# Fitting a nanobody to a Paenibacillus NIPSNAP domain

How can a binder cover a small nonpolar patch while satisfying the charged and polar groups around it? This site on a NIPSNAP domain-containing protein from Paenibacillus poses that problem. A helix exposes methionine, alanine and leucine among polar neighbors, with loops and a strand nearby.

Target sequence: MEIKVFIEYKIISEKRDMFMQLLPDLKQNAAEHGGREYKIYEGTDQPNLIVEEFLLQDIERYQMIKAERLNPDSPFWSKHHEHIAGGADKLHIWAFKALE

Starting nanobody (VHH): EVQLVESGGGLVQAGGSLRLSCAASGFTSDNTVTYWYRQAPGKEREWVAAITSGGYTRYADSVKGRFTISRDNSKNTVYLQMNSLKPEDTAVYYCNVIKLLSPSSVDSYWGQGTQVTVSS

Here is the predicted structure of the unmutated complex.
Amino acid sequence: MEIKVFIEYKIISEKRDMFMQLLPDLKQNAAEHGGREYKIYEGTDQPNLIVEEFLLQDIERYQMIKAERLNPDSPFWSKHHEHIAGGADKLHIWAFKALE
Amino acid sequence: EVQLVESGGGLVQAGGSLRLSCAASGFTSDNTVTYWYRQAPGKEREWVAAITSGGYTRYADSVKGRFTISRDNSKNTVYLQMNSLKPEDTAVYYCNVIKLLSPSSVDSYWGQGTQVTVSS
């Protein structure tokens, strides 16, 4: 069953321009795991609140991308964490199944 | 207490094969992803292969078609079968287990590494 992934974090204001340079890599990483319909948003009520969303085909791919994104020893993802207010502990990743 | 023990490294001729093992104790394998990384002298550590608790696998491009990651749940062990070895595969190979705890939390465990040397 296909699942919807949400990834939420707030970026450090001073690092916004550097964070924006990572956007192609974020999209590519989702695609490398078979992610479809990738989108990334900023909150209108909360500046610098970022939400990524995409579809994955199963729970196993979700577990793989979640482990990668939260891995403190990943060269790329540790750099991503440096842009997050509060670090990797504030990088929230969920997956949902459709009820309909 | 959590322990990861790698084994199976050694000296092998180019074109040969080795099978590495990562035996885990002190935790269950549910909600885990196990990685193999390697580090050659003077180079940065790089990921090689990964396997989820349910058996989904991914490989680095440099090893696709030559290496196979697998698991034996009855032994709580993950394997890396390395075929068609090249001198460029010479490195210390490390097992890394990531246990998924919550939306924003993991535990990360490392073994001590096992040396693989491929001679021509």

All structures and binding outcomes here are computed predictions, not measurements. Numbering is sequential along each chain and follows no antibody scheme.

Initially, the binder's CDR1 and CDR2 loops meet the target helix around Glu60, Gln63 and Met64. CDR3 runs across target Lys66, Ala67 and Leu70 to the strand from His92 to Trp94, while the framework reaches target loop residues Asn71 and Asp73. Each mutant is made from, and compared with, the best design so far, called the reference.

## G54I + R58F

G54I + R58F, both in CDR2, gives a large predicted loss. In the reference, the backbone of binder Gly54 hydrogen-bonds to target Glu60, and binder Arg58 lies against target His33 and Met64. The mutant cannot be placed reliably, so its contacts are unknown. Branched isoleucine may distort a turn suited to glycine, but neither replacement can be blamed alone.

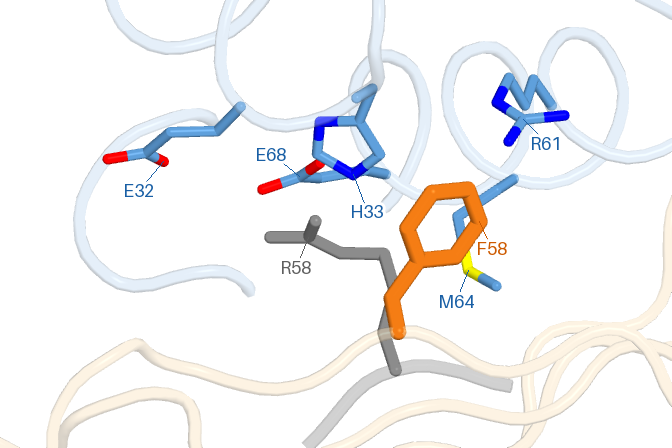
R58F near target His33, Met64 and Glu68, with the old side chain gray, the new one orange and target residues blue. Each close-up shows one of several predicted models, with close polar atoms joined by dashes; some don't hold up in repeat predictions, and the text doesn't count them.

## R58Y + I98Q

The calculation strongly disfavors R58Y + I98Q. Binder Tyr58 keeps arginine's contact with target His33 but loses Met64. In CDR3, Ile98 rests against target Ala67 and Asn71, whereas Gln98 hydrogen-bonds to that asparagine and leaves the alanine. Both replacements give up nonpolar contact, which the new bond may not repay.

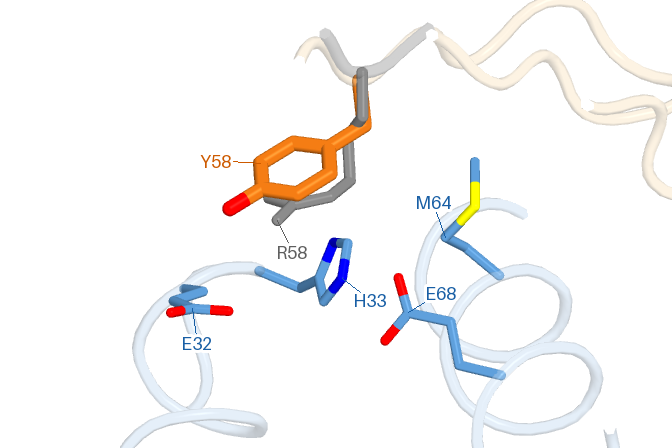
R58Y beside target Glu32, His33, Met64 and Glu68.

## N31L

N31L, in CDR1, leaves predicted binding about the same. Binder Asn31 hydrogen-bonds to target Gln63, which leucine only grazes. Elsewhere, binder Tyr35 gains contact with target Ala67, and binder Asn96 bonds to target Asn71. The original bond seems either dispensable or compensated, and the reference keeps Asn31.

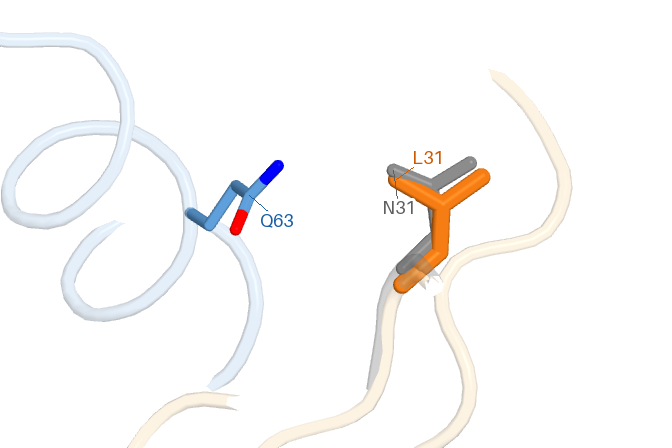
N31L beside target Gln63.

## N96W + L100K + S102T

With N96W + L100K + S102T in CDR3, the modelled interaction gets much weaker. In the reference, binder Asn96 skims target Asn71, binder Leu100 covers target Gln63, Lys66 and Ala67, and the binder's Ser102 backbone bonds to that same lysine. No dependable arrangement emerges for the mutant. A positive charge beside target Lys66 and a bulky tryptophan are both plausible causes.

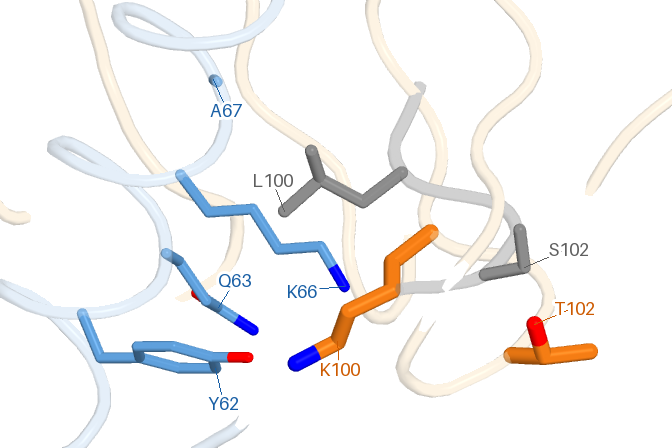
L100K and S102T near target Gln63, Lys66 and Ala67.

## Y56N + I98V

Y56N + I98V is predicted to diminish binding. The ring of CDR2 Tyr56 spans target Glu60, Arg61 and Met64, but asparagine reaches only Glu60. Binder Val98 retains target Ala67 and loses Asn71, which gains a hydrogen bond from binder Asn96. The smaller side chains probably leave too much surface uncovered.

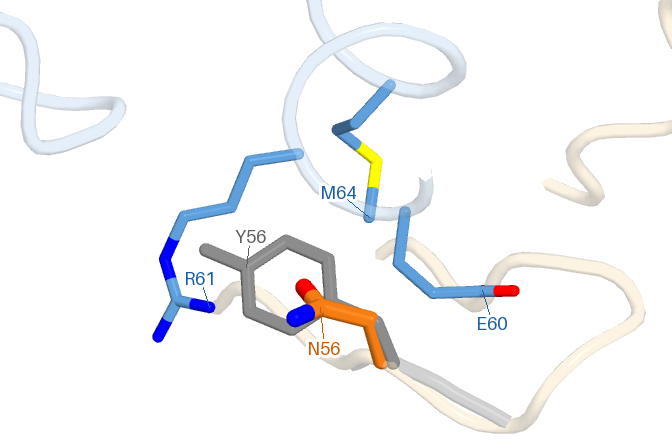
Y56N beside target Glu60, Arg61 and Met64.

## R58Q

R58Q produces no appreciable predicted change and is not kept. Binder Arg58 lies against target His33 and Met64, while glutamine merely brushes these and Glu32. Arginine's charge and packing therefore seem inessential. The earlier losses involving this position may reflect the aromatic rings or the accompanying replacements.

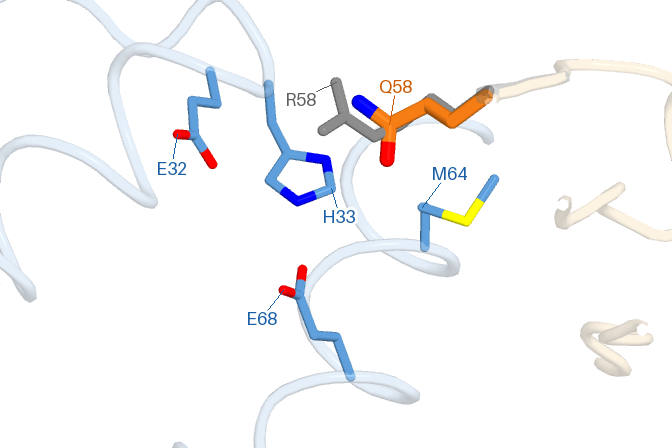
R58Q near target Glu32, His33, Met64 and Glu68.

## P103S

P103S, in CDR3, brings a predicted gain and becomes the reference. Binder Pro103 touches target Trp94 and forms a backbone-to-backbone hydrogen bond with target Ile93. Serine preserves both and adds a hydrogen bond to target His92. A small hydroxyl-bearing residue appears to suit this strand, engaging the histidine without disturbing the backbone pairing.

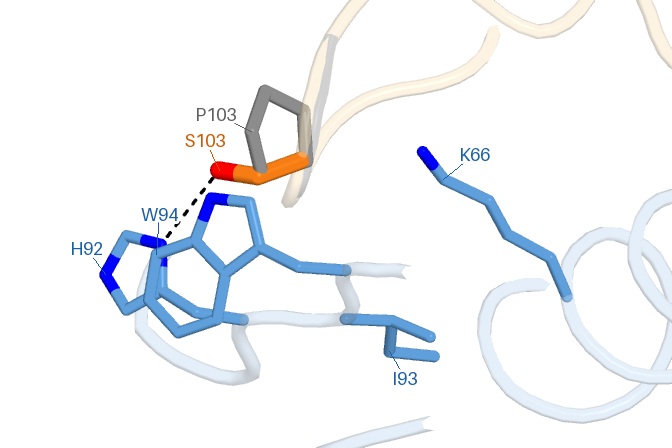
P103S beside target His92, Ile93 and Trp94.

## S29A + S103P + S105R

S29A + S103P + S105R is disfavored by the calculation. Restoring binder Pro103 removes the hydrogen bond to target His92, although packing and backbone pairing with the strand remain. CDR1 position 29 has no lasting contact in either form, and CDR3 position 105 only grazes target Leu70 before and after. Given the preceding mutant, the return to proline is the likeliest cause.

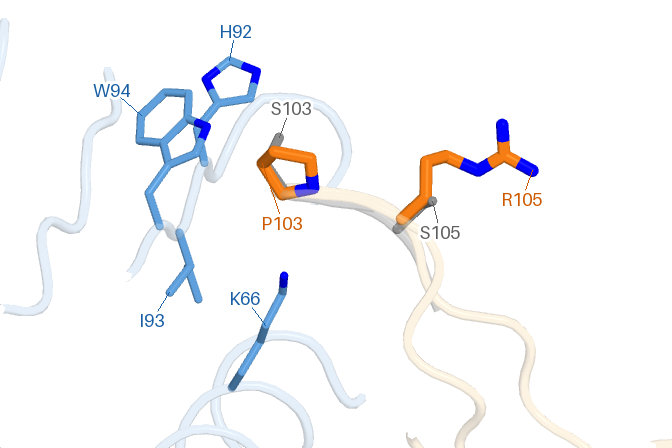
S103P and S105R with target Lys66, His92, Ile93 and Trp94.

## T57S

The calculation is essentially indifferent to T57S, so the reference stands. Either side chain at this CDR2 position makes only glancing contact with target Met64. Neighboring binder Arg58 loses a hydrogen bond to target His33 and a salt bridge to target Glu68, again suggesting that its polar contacts contribute little.

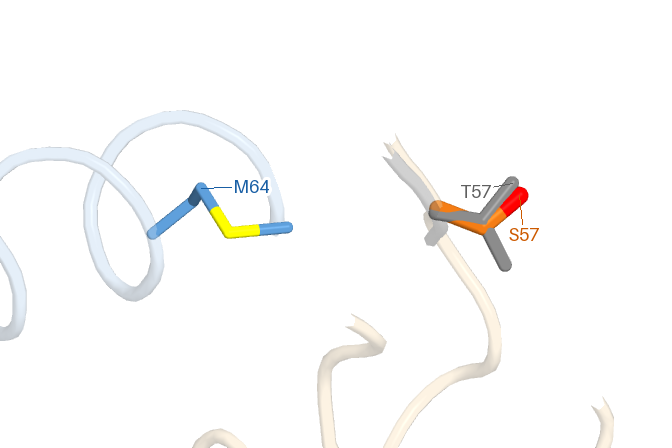
T57S near target Met64.

## I98F

I98F makes the modelled interaction weaker. Isoleucine bridges target Ala67 and Asn71, whereas phenylalanine shifts to Asn71 and Pro72. Despite some new contacts elsewhere, binder Tyr35, Arg58 and Trp110 lose hydrogen bonds to target Glu68, His33 and Asp73, respectively. The ring may be too large to sit over the alanine without shifting the interface.

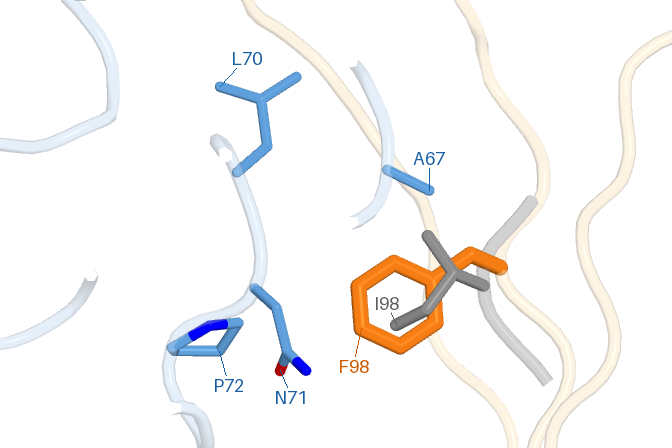
I98F among target Ala67, Leu70, Asn71 and Pro72.

## V106A

Predicted binding holds level with V106A, which is not carried forward. At this CDR3 position, alanine still touches target Leu70, as valine does. Binder Tyr37 loses its bond to target Asn71, while new hydrogen bonds form to target Gln63 and Asp73, possibly offsetting the smaller nonpolar surface.

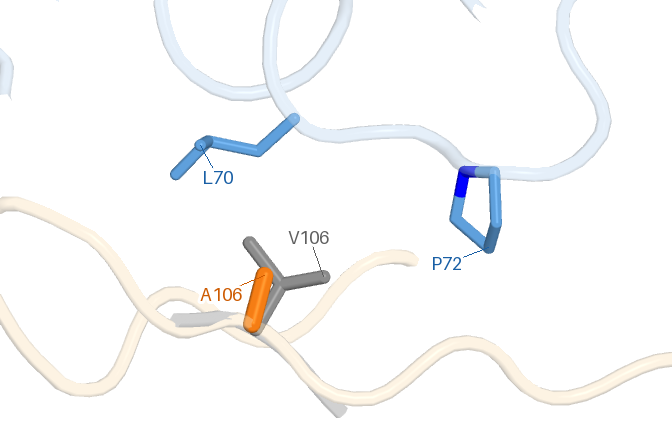
V106A beside target Leu70 and Pro72.

## L100W

L100W results in a predicted loss. Tryptophan covers the same target residues as leucine, Gln63, Lys66 and Ala67, so its bulk recruits no new partner. Binder Asn31 loses its bond to target Gln63, while binder Ser108 gains one to target Asp73. Crowding against the helix is possible, though these contacts do not settle the cause.

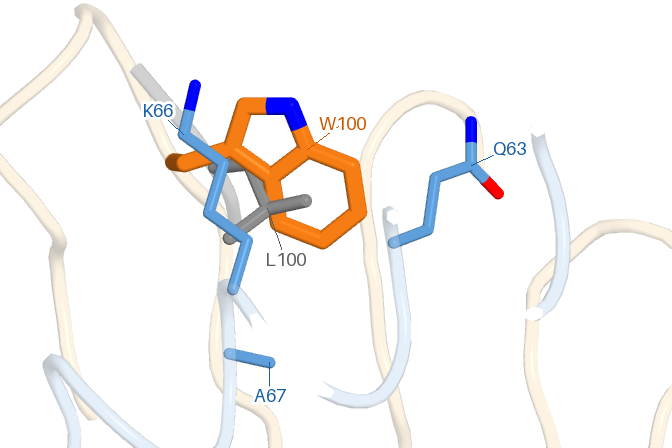
L100W beside target Gln63, Lys66 and Ala67.

## S105R + V106I

S105R + V106I is predicted to boost binding, and both replacements enter the reference. Binder Ile106 retains valine's contact with target Leu70. Binder Arg105 skims that leucine, as serine does, and also brushes target Asp89. Nearby, binder Ser103 gains packing against target His92. Fuller nonpolar coverage or attraction to the aspartate could help, but this pair does not separate them.

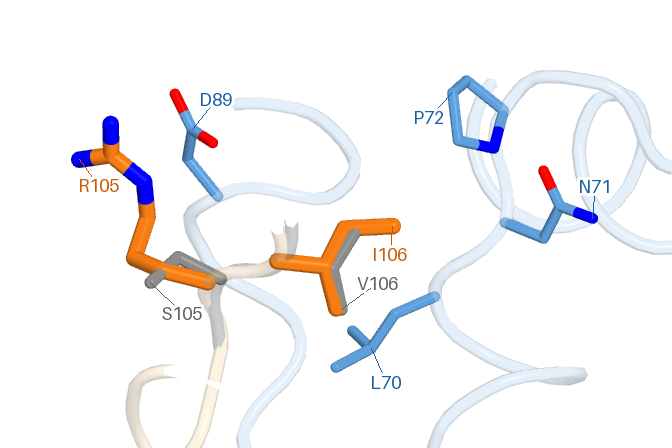
V106I and S105R near target Leu70, Pro72 and Asp89.

## G54Y + L100Q + S104Y

G54Y + L100Q + S104Y is heavily disfavored by the calculation. The replacements affect binder Gly54, bonded to target Glu60; binder Leu100, lying on the helix; and binder Ser104, which touches target His92 and bonds to the target's Asp89 backbone. The mutant's placement is too uncertain to show new contacts. Large rings may not fit where small residues sit, and glutamine sacrifices nonpolar character.

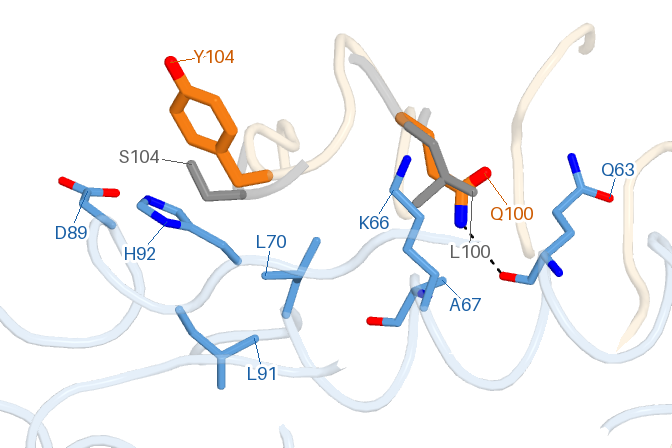
S104Y and L100Q with target Gln63, Lys66, Ala67, Asp89 and His92.

## Y35S + D107N + S108N

With Y35S + D107N + S108N, the modelled interaction gets stronger, making this the reference. In CDR3, Asn108 hydrogen-bonds to target Asp73, which the shorter serine scarcely reaches. CDR1 Tyr35 only brushes the helix by this stage, and Ser35 has no persistent contact. Binder position 107 has none in either form, although removing its charge may ease repulsion from target Asp73. Binder Ile98 also gains contact with target Asn71. The new bond is an appealing explanation, but credit belongs to the combination.

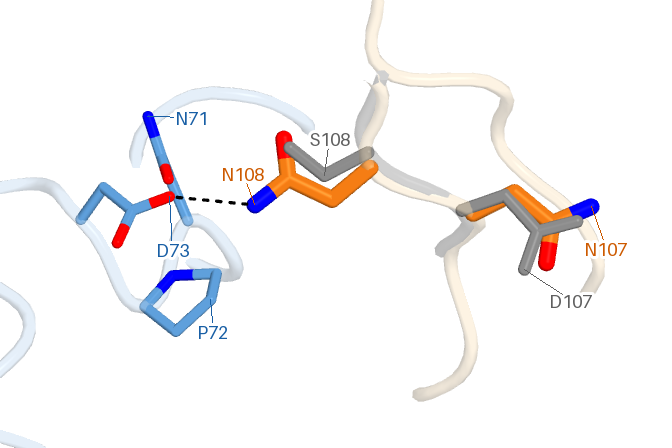
S108N and D107N near target Asn71, Pro72 and Asp73.

## G54D + R105L

G54D + R105L yields a predicted loss. Where binder Gly54 offers a backbone hydrogen bond to target Glu60, aspartate presses a like charge against it, and binder Thr52 also loses its bond to that glutamate. Neither arginine nor leucine at binder position 105 holds a contact here, so repulsion is the more likely cause.

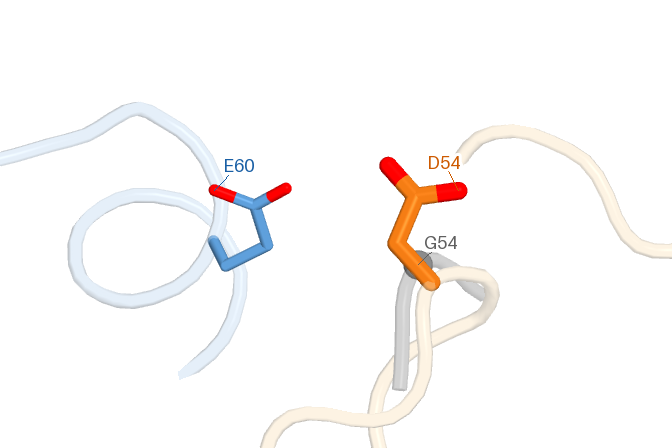
G54D beside target Glu60.

## T52S + L100Y

T52S + L100Y is predicted to diminish binding sharply. In CDR2, Ser52 keeps the hydrogen bond to target Glu60 but, lacking threonine's methyl group, loses packing against Glu60 and Met64. Binder Tyr100 retains target Gln63 and Lys66 but leaves Ala67. Target Gln63 now bonds to binder Tyr100 and Ser53 in place of Asn31. Added hydrogen bonds again seem poor compensation for lost nonpolar contact.

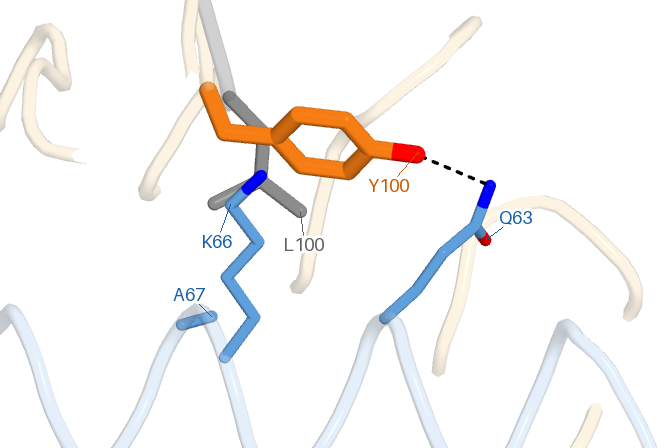
L100Y beside target Gln63, Lys66 and Ala67.

## N96E + L100F

The calculation disfavors N96E + L100F. Binder Glu96 turns a faint contact with target Asn71 into a hydrogen bond, but brings negative charge near target Asp73. Binder Phe100 keeps leucine's partners, and binder Asn108 gains contact with target Pro72. Repulsion, aromatic bulk or both may be responsible.

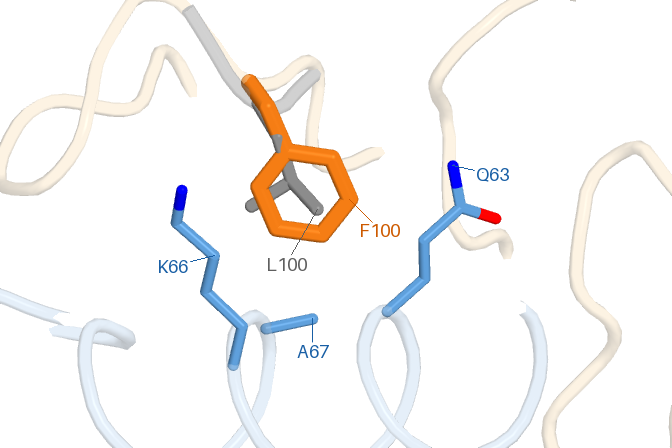
L100F beside target Gln63, Lys66 and Ala67.

## T57I + S102F

T57I + S102F weakens the modelled interaction. Binder Ile57 loses threonine's light touch on target Met64, and binder Phe102 finds no stable partner. The backbone bond to target Lys66 passes from binder position 102 to Ser103, which loses its bond and packing with target His92. Binder Val33 also leaves target Gln63. This suggests that CDR3 shifts, though neither replacement is tested alone.

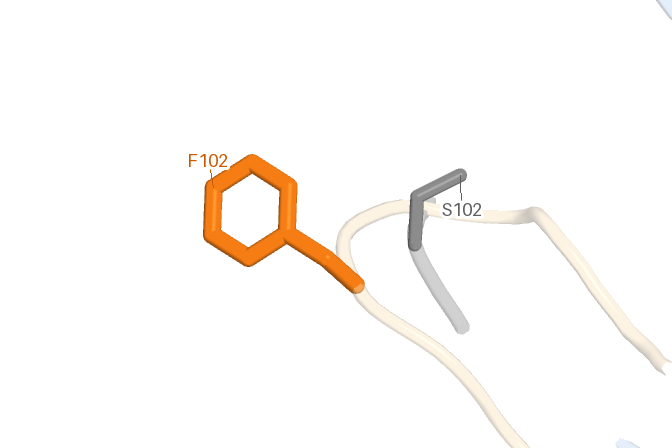
S102F, with no target residue close enough to be drawn.

## The resulting design

The best design carries Y35S + P103S + S105R + V106I + D107N + S108N. It shows a large predicted gain over the start, and its interface is modelled with confidence.

Final sequence: EVQLVESGGGLVQAGGSLRLSCAASGFTSDNTVTSWYRQAPGKEREWVAAITSGGYTRYADSVKGRFTISRDNSKNTVYLQMNSLKPEDTAVYYCNVIKLLSSSRINNYWGQGTQVTVSS

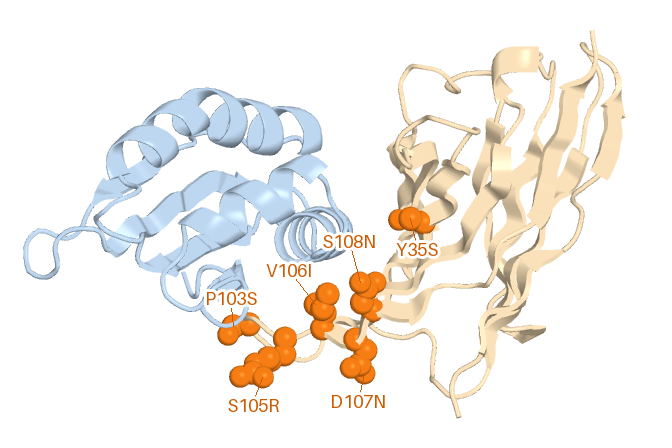
The final complex, with the target pale blue, the binder pale orange and side chains that differ from the start as orange spheres.

## What this target wants from a binder

Along the helix, the predictions favor closely fitted nonpolar coverage. Binder Val33, Ala50, Thr52 and Tyr56 surround target Met64, while binder Ile98 and Leu100 cover target Ala67. Medium-sized aliphatic side chains suit these last two positions, where phenylalanine and tryptophan, respectively, each cause a predicted loss alone. Binder Gly54 is best retained beside target Glu60, although its replacements are only tested in combinations.

At the strand, the predictions favor small polar residues at binder positions 102 to 104. The clearest evidence is for Ser103, which bonds to target His92 while pairing with the backbone of target Ile93. The favored combinations also place binder Ile106 against target Leu70 and binder Asn108 at target Asp73, with framework Tyr37 and Trp110 bonding to target Asn71 and Asp73.

Binder positions 31, 57 and 58 tolerate some change. The predictions argue against acidic side chains near target Glu60 or Asp73, large rings in place of small loop residues, and hydrogen bonds gained at the cost of covering target Met64 and Ala67.